# Side chain by side chain: a nanobody against a PemK-like protein

The surface this nanobody covered on a bacterial PemK-like protein was a patchwork of helix, strand and loop. It included a short helical stretch with exposed proline and leucine, a neighboring isoleucine, and several charged side chains near the start of the chain.

Target sequence: MERITRGDIWIVEPLGHPKPRPALIISINPVNDLCPNVLLIPITSKPGPLRVLLPDQPAITGLKVLSYAKCESLGPVHKSRLKKKTGHLPITDLQQIEAGIKRVLGL

Starting nanobody sequence: QLQLVESGGGLVQAGGSMRLSCAASGTSSNLMMGWHRQAPGKQRELVAKIWGGLTYYDDSVKGRFTISRDNTKNTVYLQMNSLKVEDTAVYYCAAHEVKTDNGYYWGQGTQVTVSS

The predicted pose of the binder on its target:
Amino acid sequence: MERITRGDIWIVEPLGHPKPRPALIISINPVNDLCPNVLLIPITSKPGPLRVLLPDQPAITGLKVLSYAKCESLGPVHKSRLKKKTGHLPITDLQQIEAGIKRVLGL
Amino acid sequence: QLQLVESGGGLVQAGGSMRLSCAASGTSSNLMMGWHRQAPGKQRELVAKIWGGLTYYDDSVKGRFTISRDNTKNTVYLQMNSLKVEDTAVYYCAAHEVKTDNGYYWGQGTQVTVSS
Repeated sequence: MERITRGDIWIVEPLGHPKPRPALIISINPVNDLCPNVLLIPITSKPGPLRVLLPDQPAITGLKVLSYAKCESLGPVHKSRLKKKTGHLPITDLQQIEAGIKRVLGL
Repeated sequence: QLQLVESGGGLVQAGGSMRLSCAASGTSSNLMMGWHRQAPGKQRELVAKIWGGLTYYDDSVKGRFTISRDNTKNTVYLQMNSLKVEDTAVYYCAAHEVKTDNGYYWGQGTQVTVSS
């Protein structure tokens, strides 16, 4: 099983939904290493006011279409639901996600 | 540059105790720190790690070894009790940054030898 690292994009097994979905790991690496759950942000092709556009770089991200991080849907997922790492977000794009999370949390 | 300096190794009889220390000096203050060891002819293996009061121990050392951290310093300790001959190894301090998967930093290692 690959190590789970902040900024990775994983396919996550659904809870109560028909399809696995990509998600961005945003928890810090000690949480990813030492806790049973990670914090992640689901990824969608649909824009929205609280969503952050992800880079159009499929070779790096593994995302086949123009995609957005759903910052309003930040939440915990048990590690057993992480199925396949498909990519990684560059650090400058990750900084944009951090800003989006701060906005959603009122920070 | 982050530097890790281990101390406290040496020779000890089986059943004895030893405490290793690792001081981190440099620019980063938010580090996961830990200990690895390498026995002769074996690969380096994780022994214990710590961040924010969360700990991990390899099964071979659980209940005998305790990792701790001085909250006012970037210093980590490994208390090793009930030592066995198979604990003989070079012990390495390791640290890495919490936000990236880069920047694993290693100390030079300290020899721990457990005699029967």

The structures and outcomes here were computed rather than measured, so read every effect on binding as a prediction. Each candidate was made from the baseline, meaning the best design up to that point. Numbering runs sequentially along each chain, with no antibody scheme, and CDR1, CDR2 and CDR3 are the nanobody's binding loops.

## 1. Y56G

Replacing the CDR2 tyrosine with glycine, Y56G, made the nanobody more likely to bind, by the model. The starting design could not be placed reliably on the target, whereas this candidate settled with G56 just grazing target L34. The bulky ring may have been obstructing that approach. Y56G was carried forward into the baseline.

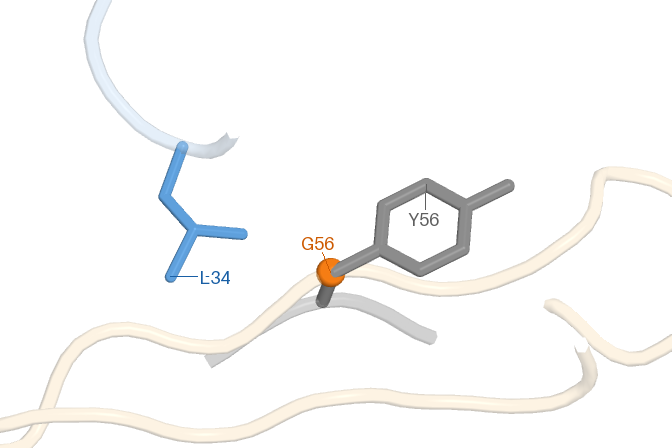
Y56G beside target L34, with the old side chain in gray, the new residue in orange and the target in blue. Only one of the repeated predictions is pictured each time, with dashes for its possible hydrogen bonds; the text follows the consensus of the predictions, so the two can differ.

## 2. L54V, T55R and D101G

Combining L54V and T55R in CDR2 with D101G in CDR3 brought a large predicted loss. In the baseline, binder L54 rested against target L34 and T55 brushed it, while binder D101 lay against target T5 and formed a salt bridge with target R3. The candidate had no dependable placement, and the blame could not be divided among its substitutions.

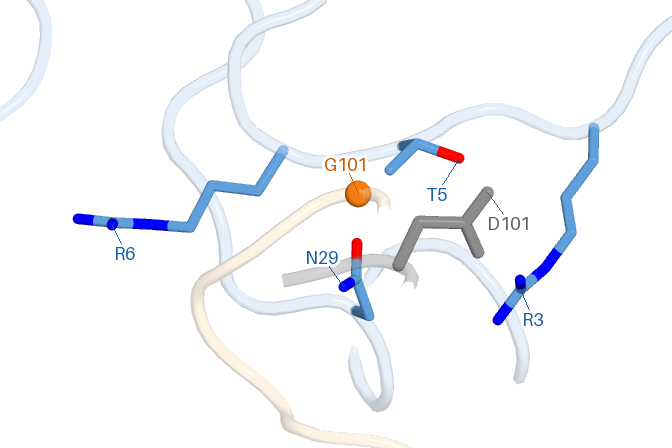
D101G with target R3, T5, R6 and N29.

## 3. M32N, V98Q and T100H

With M32N in CDR1 and V98Q and T100H in CDR3, the nanobody was predicted to bind far worse. Binder M32 had covered target P30, V98 had covered target I28 and P30, and T100 had made a backbone hydrogen bond to target N29. The model now found no convincing arrangement. Polar amides may suit that hydrophobic patch poorly, though the histidine could also have contributed.

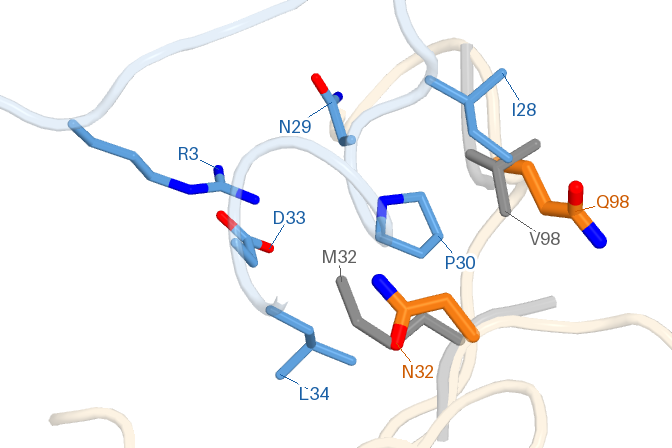
V98Q and M32N near target R3, I28, N29, P30, D33 and L34.

## 4. G56S

G56S added a small side chain to CDR2 and produced a predicted loss. Like glycine, serine made only glancing contact with target L34, so the contacts did not explain the difference. Since glycine outranked both tyrosine and serine, its tiny size or backbone freedom may have mattered. The baseline kept G56.

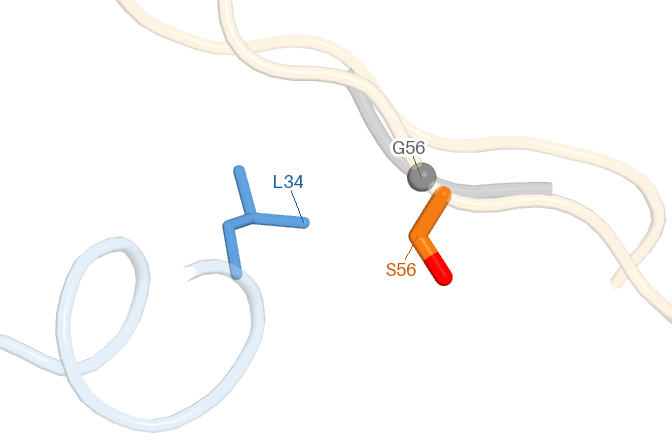
G56S beside target L34.

## 5. S28I, W51F and K99Y

One substitution in each loop, S28I, W51F and K99Y, left the nanobody much less likely to bind, by the model. Binder S28 had made no consistent contact, but W51 had leaned on target I28 and P30, and K99 on target R6. The candidate's position on the target was uncertain, and no single substitution could be held responsible.

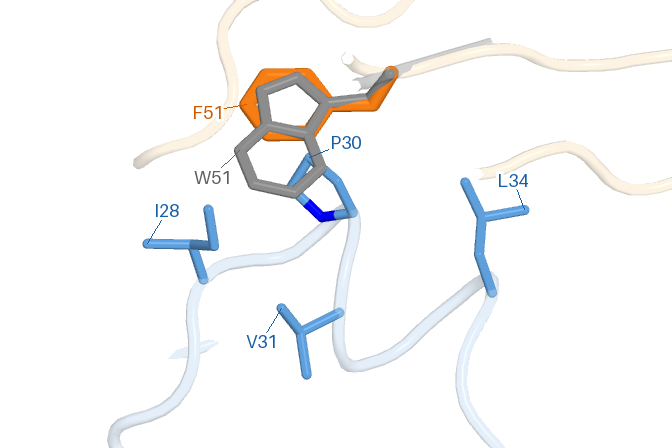
W51F with target I28, P30, V31 and L34.

## 6. L54W

On its own, L54W in CDR2 caused a large predicted loss. Leucine had made a hydrophobic contact with target L34, and with tryptophan no reliable complex emerged. Both side chains are hydrophobic, so the likelier problem was fitting a broad, rigid ring into the space a leucine had filled.

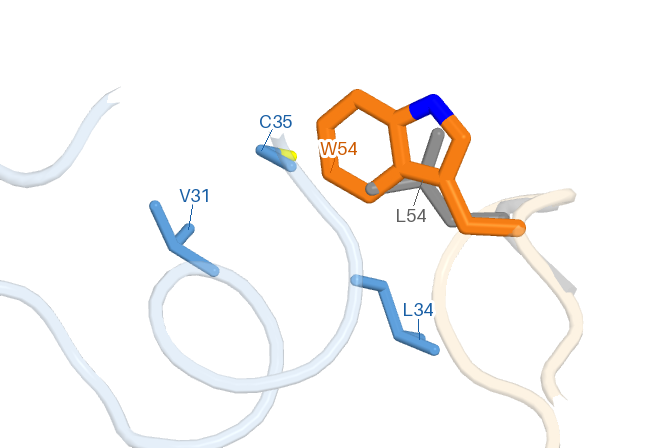
L54W with target V31, L34 and C35.

## 7. K99Q

The CDR3 substitution K99Q was predicted to make binding far worse. Lysine had lain against target R6, while the glutamine version could not be docked with confidence. Removing a positive charge beside an arginine might have looked helpful. Perhaps lysine's long hydrocarbon stem was the useful part, but that contact alone hardly explained so large an effect.

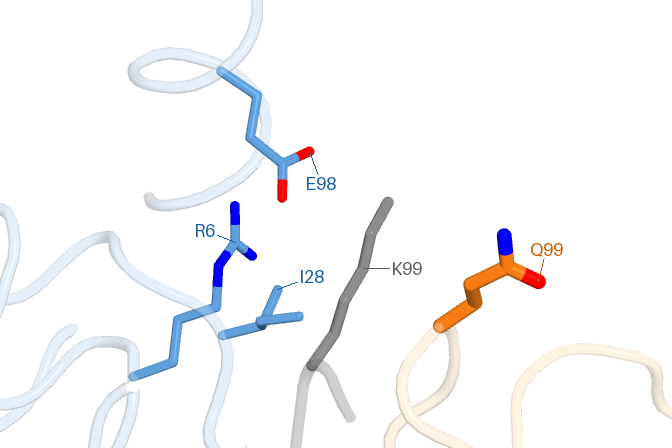
K99Q laid onto the earlier design's pose, with target residues R6, I28 and E98.

## 8. V98K

V98K put a lysine into CDR3, and by the model the nanobody became far less likely to bind. Valine had nestled against target I28 and P30, its backbone hydrogen-bonded to that of target N29. No trustworthy placement remained, plausibly because burying a charge against nonpolar residues costs it the water that stabilizes it.

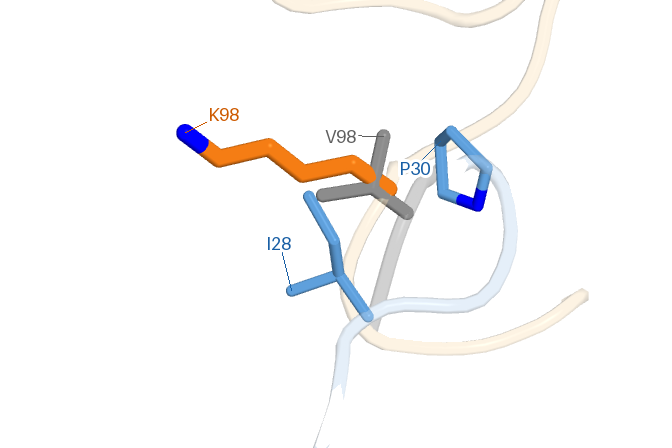
V98K with target I28 and P30.

## 9. D101E

Lengthening a CDR3 acid with D101E left predicted binding about the same. Glutamate still touched target T5 but lost the salt bridge to target R3, while binder M32 gained contact with target D33. Either the bridge was worth little or the new contact offset its loss. The baseline stayed as it was.

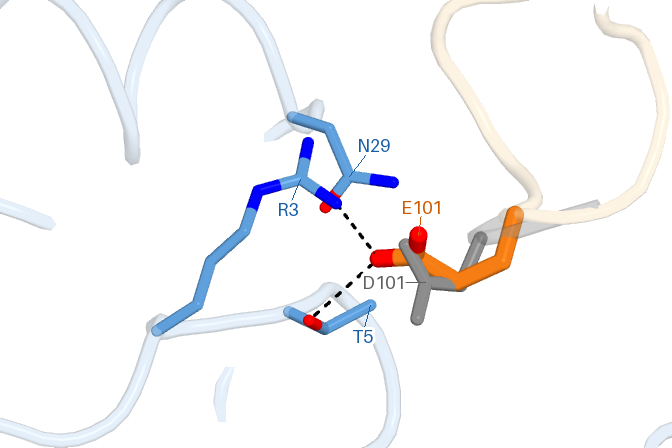
D101E with target R3, T5 and N29.

## 10. V98M

A candidate carrying V98M in CDR3 was predicted to bind worse. Methionine preserved the contacts with target I28 and P30 and the backbone bond to target N29. Binder M32 and W51 even added contacts with target D33 and V31, respectively. Those contacts did not account for the loss, though a flexible methionine may cost more to hold in place than a compact valine.

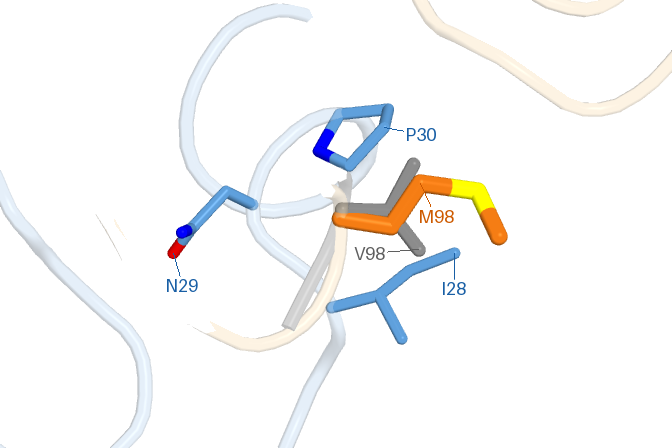
V98M with target I28, N29 and P30.

## 11. L54F, V98L and D101G

Together, L54F in CDR2 and V98L and D101G in CDR3 gave a predicted loss. The first two reshaped hydrophobic side chains that had met target L34, I28 and P30, and the third removed the acid paired with target R3. The model was unsure where this candidate sat, leaving the cause unresolved.

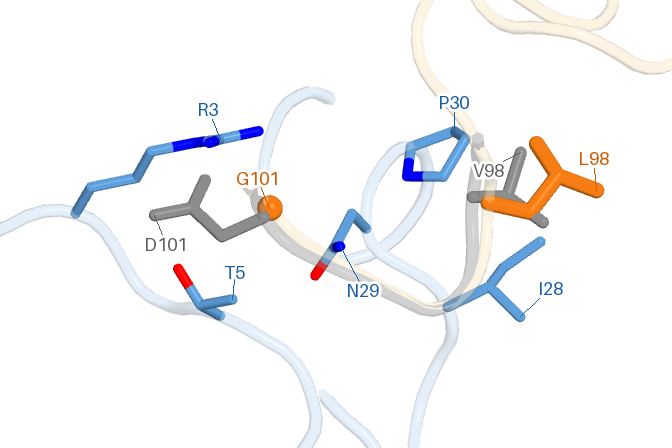
V98L and D101G with target R3, T5, I28, N29 and P30.

## 12. W51L, H96D and V98Y

W51L in CDR2, joined by H96D and V98Y in CDR3, made binding much less likely, by the model. Binder H96 had only skimmed target R3, whereas W51 and V98 had shared the surface of target I28 and P30. No clear binding position survived. Changing both partners of that patch may have spoiled the fit, though the aspartate's role was unknown.

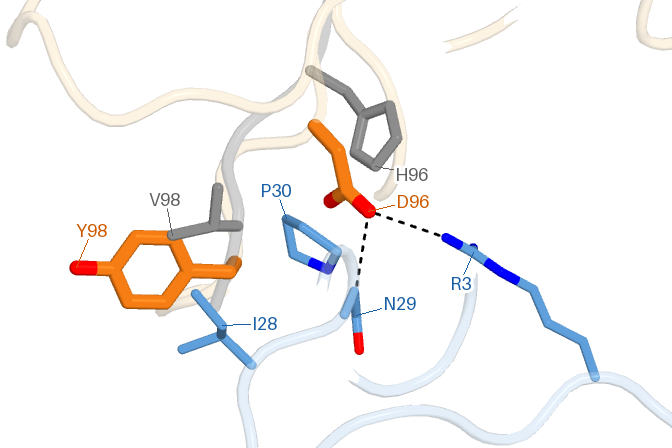
V98Y and H96D with target R3, I28, N29 and P30.

## 13. V98Y

Tried alone, V98Y was a predicted loss. Tyrosine still reached target I28 and P30, but the backbone bond to target N29 disappeared. So did binder K99's contact with target R6, T100's hydrogen bond to target N29 and D101's salt bridge with target R3. The large ring probably pushed the adjoining stretch of CDR3 out of position.

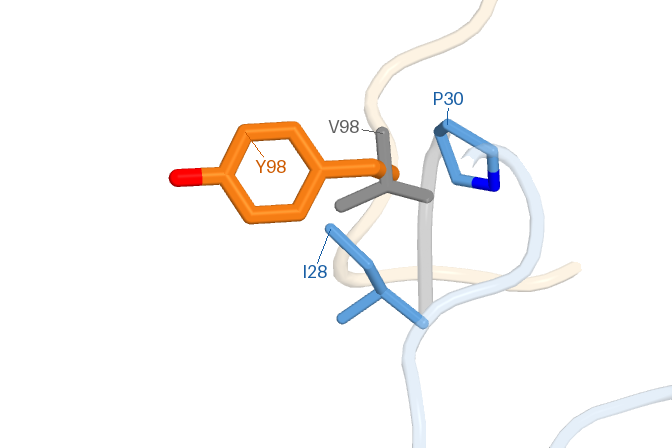
V98Y with target I28 and P30.

## 14. W51L

With W51L as its only substitution, the nanobody was predicted to bind far worse. The CDR2 tryptophan had covered target I28 and P30, and the leucine version found no secure position. Aromatic faces often stack well against proline rings, which may be why a smaller, nonaromatic side chain fell short.

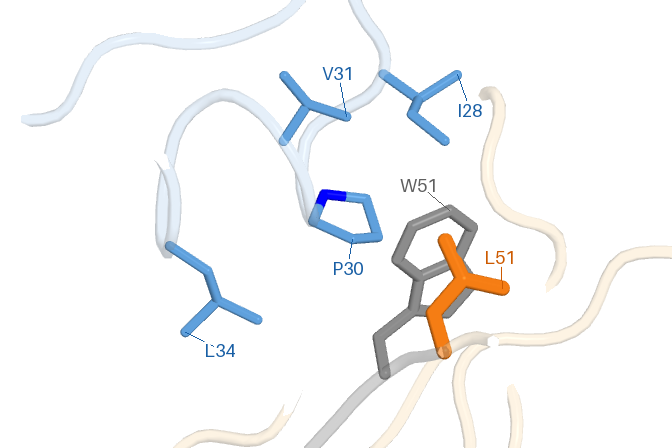
W51L with target I28, P30, V31 and L34.

## 15. D101R

Reversing a CDR3 charge with D101R yielded a predicted gain. Where aspartate had paired with target R3, arginine formed a salt bridge with target D8 and lay against target H88, despite the nearby positive charge of target K85. Binder M32 and K49 gained contacts with target D33, and binder H96 hydrogen-bonded to target R3. Arginine's reach and charge apparently opened up different partners. D101R joined Y56G in the baseline.

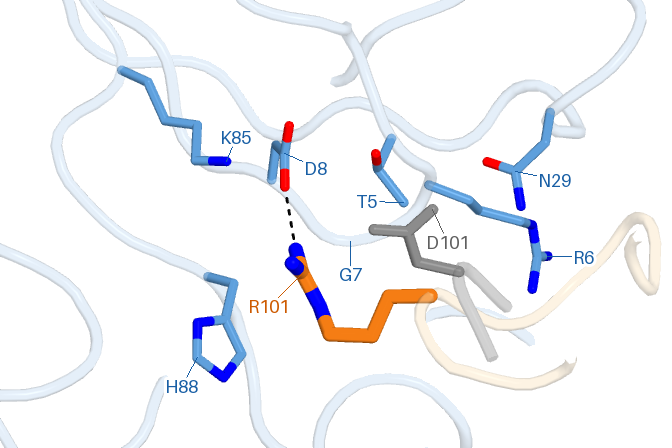
D101R among target residues including T5, D8, K85 and H88.

## 16. V98S

V98S in CDR3 left the updated nanobody less likely to bind, by the model. Serine retained valine's contacts with target I28 and P30, along with the backbone hydrogen bonds to target N29. With the partners unchanged, the likely difference was that a small polar side chain buried less hydrophobic surface.

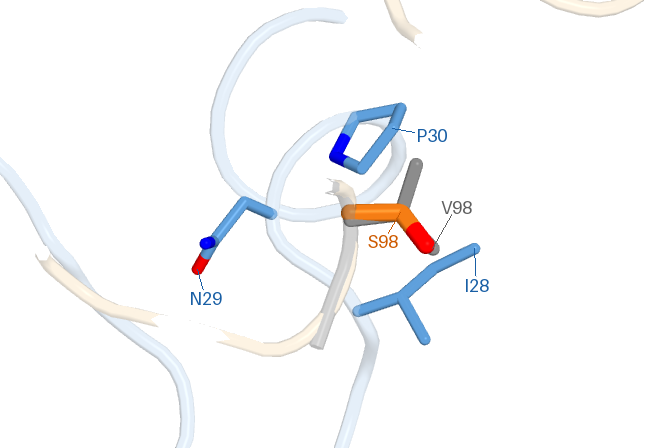
V98S with target I28, N29 and P30.

## 17. E97N

Exchanging a CDR3 acid for a shorter amide, E97N, led to a predicted loss. Glutamate's backbone hydrogen bond to target N29 gave way to a faint contact. Next door, binder H96 lost its hydrogen bond to target R3 and its contact with target N29, suggesting that the loop had shifted. E97 stayed in the baseline.

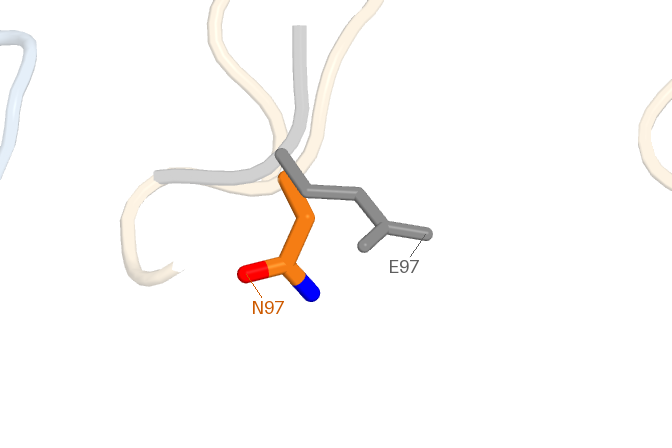
E97N, with no target residue close enough to be drawn.

## 18. W51F, H96E and V98I

The candidate combining W51F in CDR2 with H96E and V98I in CDR3 was predicted to bind better. Binder E96 replaced histidine's hydrogen bond to target R3 with a salt bridge, although it sat near the like charge of target D33. Binder F51 and I98 still covered target I28 and P30, and I98 kept the backbone pairing with target N29.

Some contacts went, including binder M32's with target D33 and E97's bond to target N29. The new charge pair or the slightly larger branched side chain may have outweighed them, but no substitution was tested alone. All three entered the baseline.

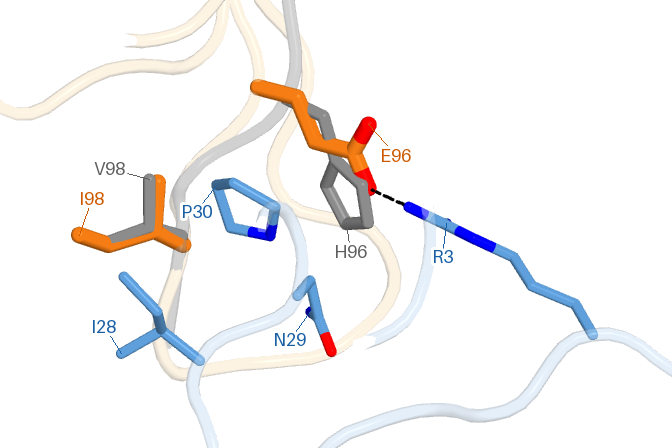
V98I and H96E with target R3, I28, N29 and P30.

## 19. K49R

K49R in CDR2 made no clear difference to predicted binding. Both side chains formed a salt bridge with target D33 while lying near the positive target R3. Arginine gave up lysine's contact with target L34, and binder K99 left target R6. In exchange, binder M32 reached target D33 and L34, and binder Y104 hydrogen-bonded to target R3. These shifts seemed to cancel, and K49 was retained.

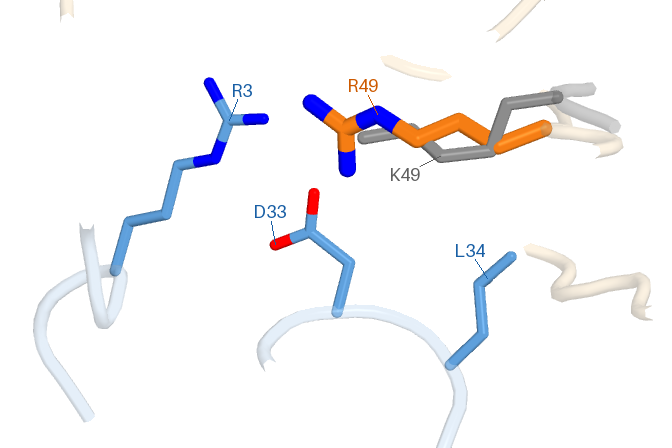
K49R with target R3, D33 and L34.

## The resulting design

Candidate 18 was the best overall, carrying W51F, Y56G, H96E, V98I and D101R. It was predicted to bind far better than the start, with moderate confidence in its modeled interface.

Final nanobody sequence: QLQLVESGGGLVQAGGSMRLSCAASGTSSNLMMGWHRQAPGKQRELVAKIFGGLTGYDDSVKGRFTISRDNTKNTVYLQMNSLKVEDTAVYYCAAEEIKTRNGYYWGQGTQVTVSS

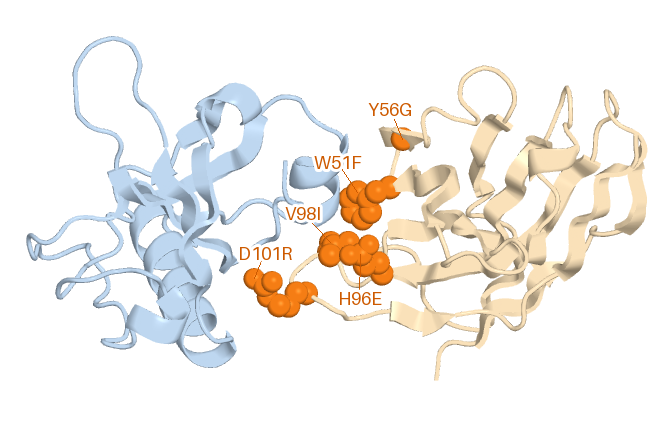
The whole final complex, with the target in pale blue, the nanobody in pale orange and the side chains that differ from the start as orange spheres.

## What this target wants from a binder

The predictions favored a closely fitted hydrophobic cover for target I28 and P30. That meant an aromatic ring at binder position 51 and valine or isoleucine at 98, with binder M32 also meeting the proline and the backbone at 98 and 100 bonding to target N29. Beside target L34, they favored leucine at binder position 54 and glycine at 56.

Around that center, the preferred design paired opposite charges: binder K49 with target D33, binder E96 with target R3, and binder R101 with target D8. Arginine served about equally well at 49, and the support for E96 came only from a combined change. Lysine remained the choice at binder position 99, against target R6, as did glutamate at 97.

The substitutions to avoid, by the model, were leucine at binder position 51, tryptophan at 54, serine or tyrosine at 56, asparagine at 97 and glutamine at 99. At 98, charged, polar, long flexible and aromatic side chains all fared worse, so the predictions favored keeping that residue compact, branched and nonpolar.